# Designing a minibinder against Alba

The surface that the binder covered was largely helical, a patch of methionine, leucine and aromatic side chains mixed with small polar ones and rimmed by charges. It belonged to the DNA/RNA-binding protein Alba from a Candidatus Bathyarchaeota archaeon.

Target sequence: MSNNIVYIGSKPAMSYCTAVLQVMADNDSVKLMARGRAISHAVDVAEITRNRFLTDLVVDSIEIGTEELESERGEPRNVSNITITLKK

Starting binder, 94 residues: DIKAIIDLAASAARSFLRTMAKLALDDDDDDGDDDEDEEEFEALLAPALEALVKMQKVIRRLRKDGNYSGKDYEELMKVATDFGKAVIKFLANN

Every structure and every change in binding came from computation, not experiment.

On binder helix 1, L17 lay against target L21 and Q22, and R14 paired with target D26. On helix 2, L45, L49 and V53 together covered target M14, T18, L21, F53 and L54. Each step mutated the parent sequence, meaning the best binder so far.

1. With R14H+M20L+A21G, computed binding went down sharply. On helix 1, R14 had held target D26 and the A25 backbone, A21 had met target T18 and Q22, and M20 had grazed T18. No reliable complex emerged. A lost salt bridge and a helix loosened by glycine were both plausible causes.

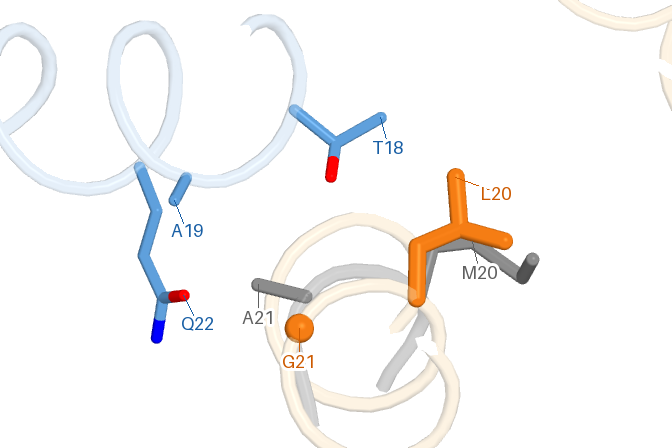
A21G and M20L near target T18, A19 and Q22, with old side chains gray, new ones orange and target residues blue. The close-ups each come from a single predicted structure, whose polar contacts are dashed; only those that persist from model to model count as bonds in the text.

2. L17Y+V53T weakened predicted binding. Both original side chains had touched target L21, from different helices. The mutant could not be placed with confidence; tyrosine may have been too bulky, or threonine too polar, for this patch.

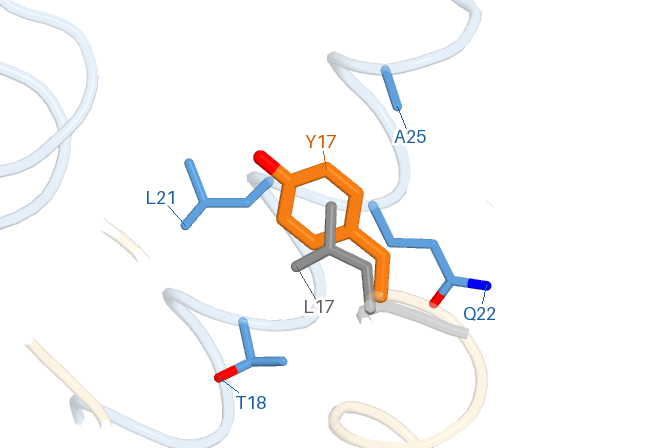
L17Y near target T18, L21, Q22 and A25.

3. E42L left computed binding about level, and the parent sequence stayed. Leucine on helix 2 met target P12 and M14 just as glutamate had, suggesting that extra hydrophobicity offered little here.

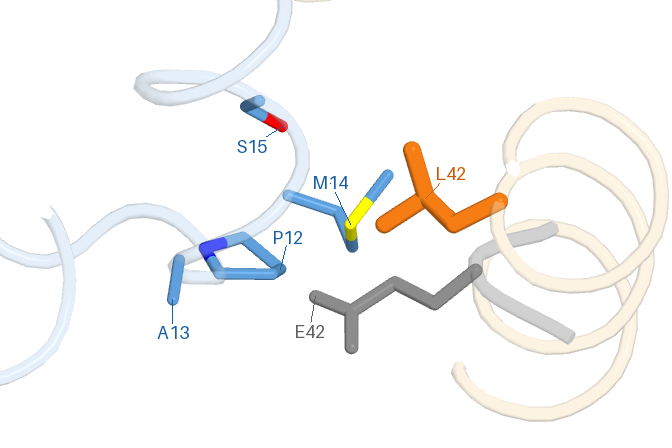
E42L beside target P12, A13, M14 and S15.

4. A24K+D28E was expected to give a weaker binder. A24 on helix 1 had rested against target S15, while D28 in the loop paired with target K11. Without a dependable model of the complex, neither longer side chain could be singled out.

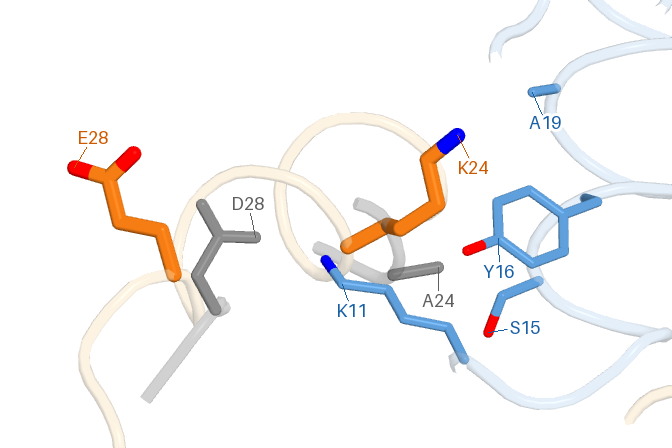
A24K+D28E near target K11, S15, Y16 and A19.

5. After L17G, predicted binding was weaker. Glycine removed the side chain covering target L21 and Q22, and the binder's placement became uncertain. Lost packing, a more flexible helix 1, or both could have been responsible.

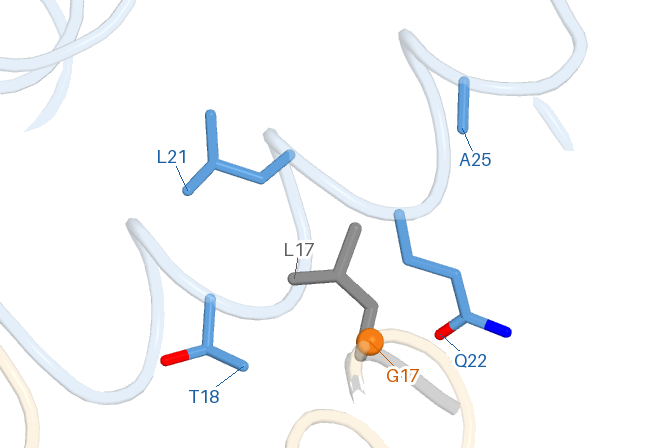
L17G facing target T18, L21, Q22 and A25.

6. With L45Y+R60K, computed binding went up, and this became the parent sequence. On helix 2, tyrosine kept leucine's contact with target M14 and also reached T18. K60 only brushed target D56, where arginine had made no lasting contact. The ring's broader coverage seemed the likelier cause, although neither mutation was tested alone.

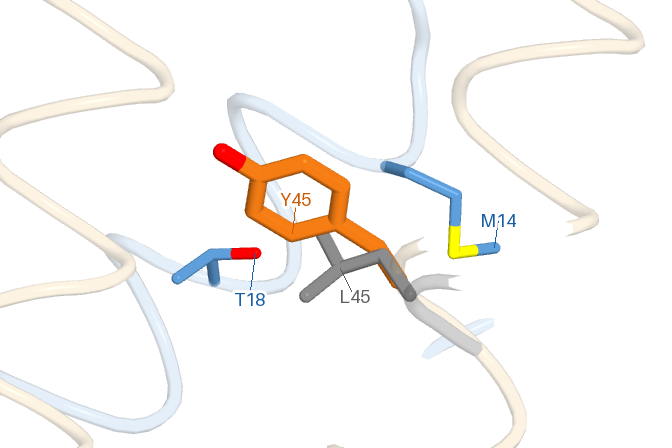
L45Y with target M14 and T18.

7. A24L made predicted binding much stronger and was carried forward. Like alanine, leucine on helix 1 lay against target S15, presumably burying more surface. Binder Y45 also gained a hydrogen bond to target T18, though others were lost elsewhere, so the contacts only partly explained the size of the gain.

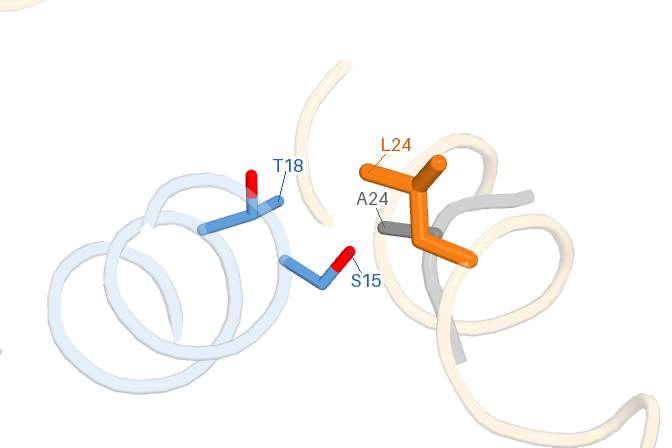
A24L with target S15 and T18.

8. L24E+E50R sent computed binding far down. L24 had covered target S15, and E50 on helix 2 had touched target F53 and paired with R52. No trustworthy arrangement was found. Burying a carboxylate and setting arginine against arginine could each have been costly.

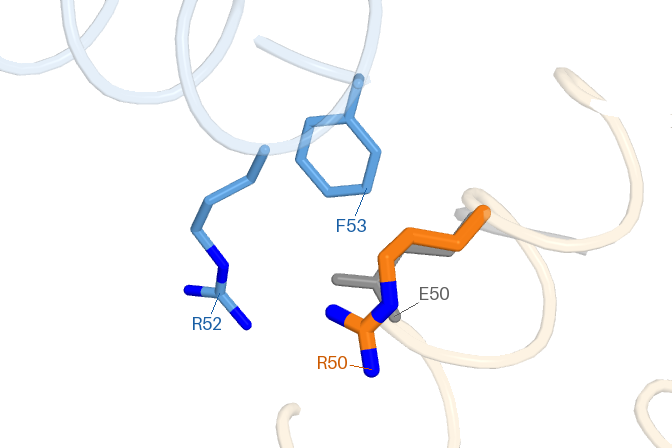
E50R beside target R52 and F53.

9. Predicted binding hardly moved with A21K, which was not kept. Alanine on helix 1 had by now only skimmed target T18 and Q22; lysine reached target A19 and hydrogen-bonded to Q22. Binder R14 lost its salt bridge to target D26, perhaps cancelling the gain.

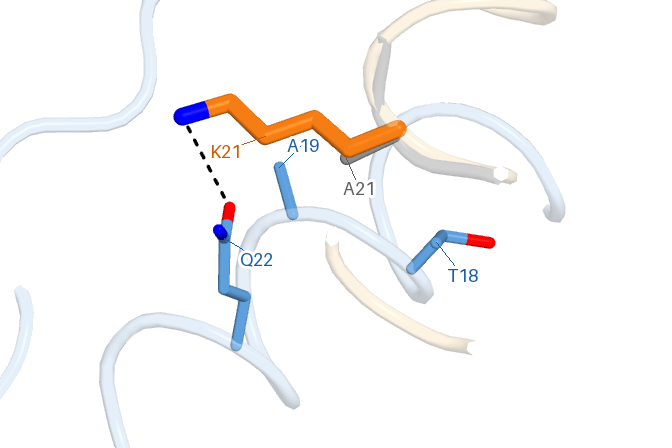
A21K near target T18, A19 and Q22.

10. The R14N+L17A mutant was expected to be a much weaker binder. Helix 1 gave up both the charge that paired with target D26 and the leucine covering target L21 and Q22. No clear binding mode remained, consistent with the loss of neighbouring anchors.

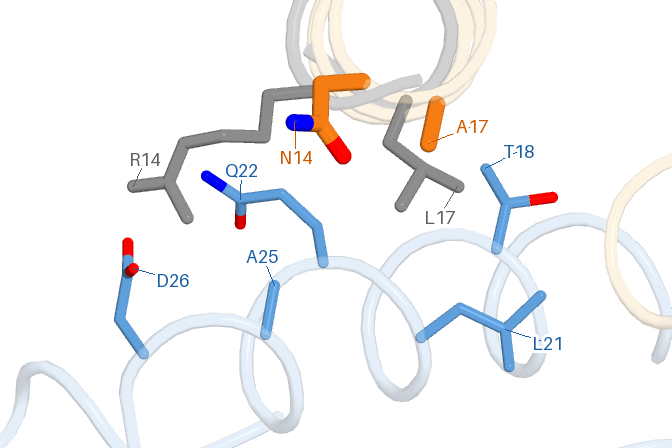
R14N+L17A facing target L21, Q22, A25 and D26.

11. Computed binding fell steeply with L25D+Y45L+A46E. L25 on helix 1 had contacted target K11, S15 and Y16, Y45 had held target M14 and T18, and A46 on helix 2 had made only glancing contacts. The new complex was too uncertain to interpret, but the mutations removed both a nonpolar side chain and tyrosine's hydrogen-bonding hydroxyl.

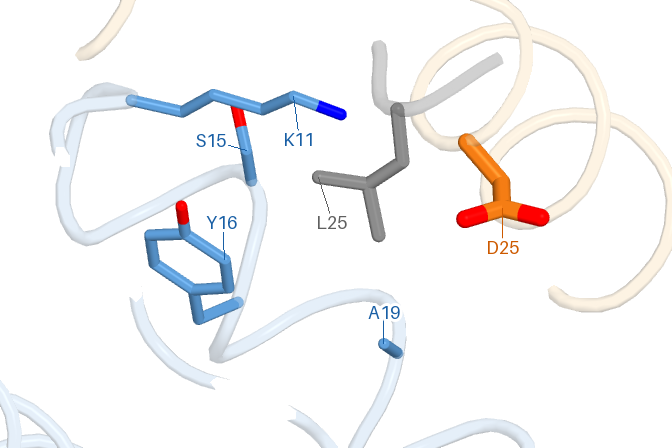
L25D near target K11, S15, Y16 and A19.

12. L25E+D27A+K57S gave weaker predicted binding. E25 made a backbone hydrogen bond to target K11 but lost leucine's packing. In the loop, A27 preserved a backbone bond to the same lysine, while S57 on helix 2 lost faint contacts with target F53 and T55. Position 25 seemed the likeliest source of the drop.

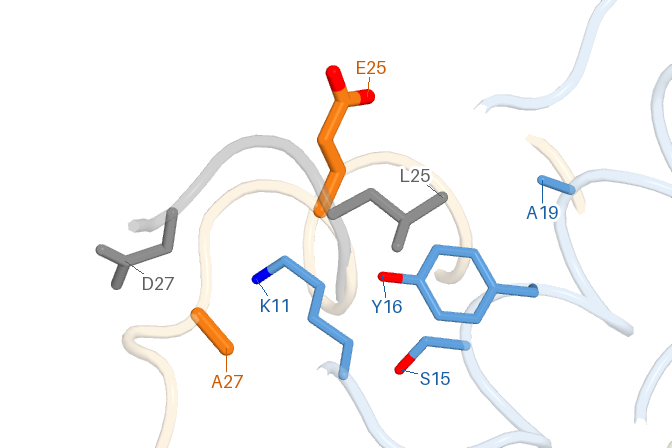
L25E and D27A near target K11, S15, Y16 and A19.

13. With A46E alone, computed binding went down. Alanine had grazed target M14, R52 and F53; glutamate pressed against M14 and formed a salt bridge with R52. However, binder E42 lost its own bridge to that arginine, and binder E50 lost its packing against it. The clustered acids may have competed for one partner.

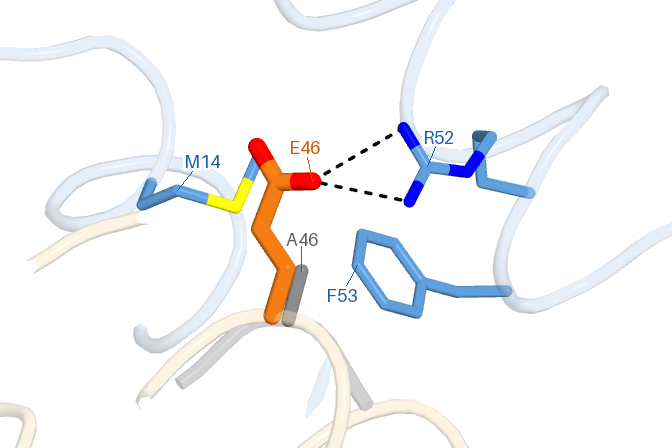
A46E with target M14, R52 and F53.

14. A46E+E50K+A80I was expected to be a stronger binder and became the parent sequence. E46 again took over target R52 from binder E42, and now contacted target F53. K50 lay against both target residues, without glutamate's salt bridge. Replacing E50 may have relieved the crowding of negative charge around E46. Position 80 on helix 3 stayed off the interface, but a contribution from it could not be excluded.

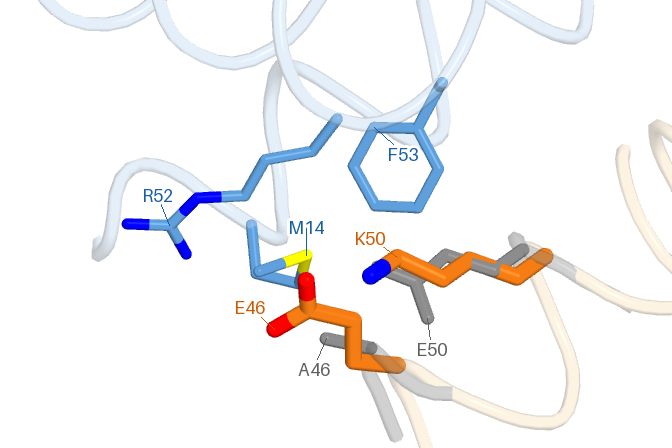
A46E and E50K with target M14, R52 and F53.

15. Predicted binding was far weaker after L49Y. This central helix 2 position kept its contacts with target M14, L21 and F53 and added a hydrogen bond to T18. Yet binder Y45 lost its hold on target M14 and T18, and binder V53 lost target L21. The larger ring apparently displaced its neighbours.

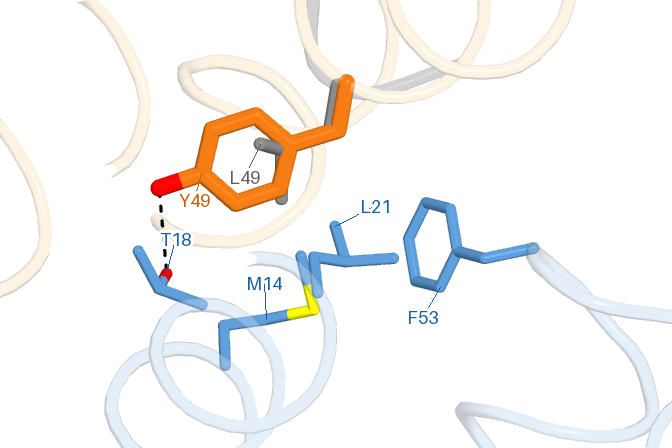
L49Y among target M14, T18, L21 and F53.

16. E40R made no appreciable difference to computed binding and was not retained. Neither side chain at this helix 2 position engaged the target consistently, which probably explained why a charge reversal was tolerated.

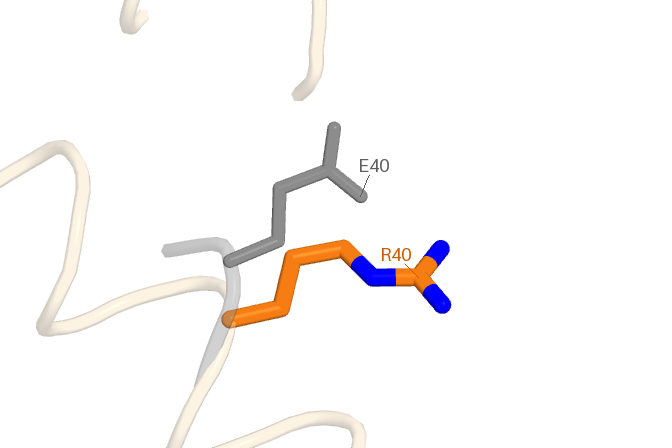
E40R, with no target residue close enough to be drawn.

17. With T19R+L25D+E74K, computed binding went down a long way. Binder positions 19 and 74, on helices 1 and 3, had no lasting target contact before or after. D25 traded leucine's packing against target S15 and Y16 for a backbone hydrogen bond to K11. That again pointed to position 25, without isolating it.

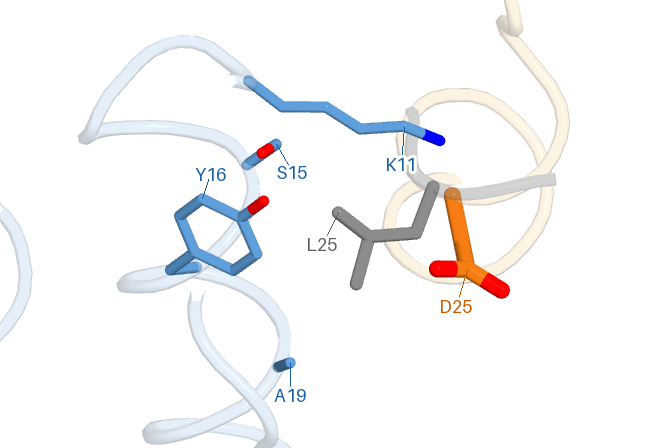
L25D beside target K11, S15, Y16 and A19.

18. R18K left predicted binding essentially unchanged, and the parent sequence stood. Both side chains on helix 1 carried a positive charge and merely brushed target Q22.

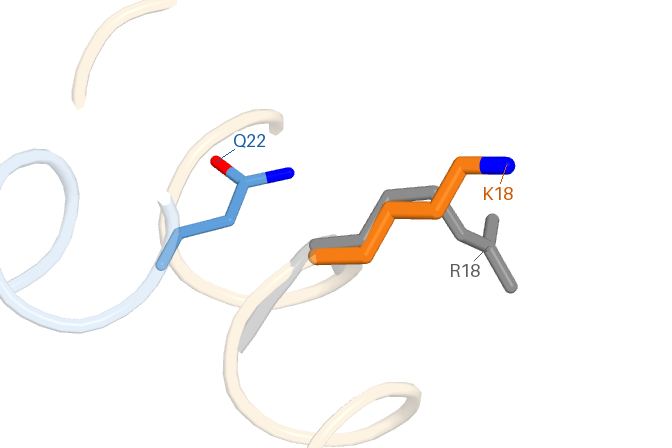
R18K near target Q22.

The best design came from step 14. It carried A24L+L45Y+A46E+E50K+R60K+A80I, had a confidently modelled interface, and was expected to be a much stronger binder than the starting design.

Final sequence: DIKAIIDLAASAARSFLRTMAKLLLDDDDDDGDDDEDEEEFEALYEPALKALVKMQKVIKRLRKDGNYSGKDYEELMKVITDFGKAVIKFLANN

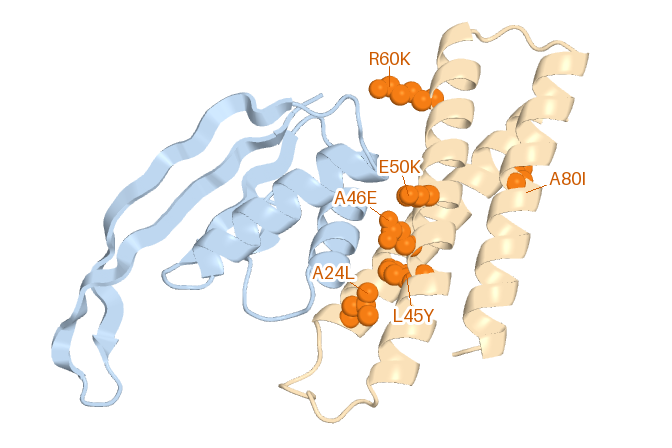
The whole final complex, with the target pale blue, the binder pale orange and side chains that differ from the start as orange spheres.

For this target, the predictions favored a nonpolar core of well-fitted side chains: binder L17, L49 and V53 over target M14, L21, F53 and L54. Beside it, they favored leucines at binder positions 24 and 25 over target S15 and Y16, and a tyrosine at 45 that could cover target M14 while hydrogen-bonding to T18. At the rim, the preferred design paired binder R14 with target D26 and binder E46 with target R52, though that acid was favored only alongside E50K+A80I.

The predictions argued against glycine at binder position 17 and tyrosine at 49, and against crowding acids at 42, 46 and 50. Designs with a charge at 24 or an acid at 25 also had weaker predicted binding, although those mutations always came with others. A new hydrogen bond or salt bridge was no guarantee of a computed gain when neighbouring residues lost their contacts.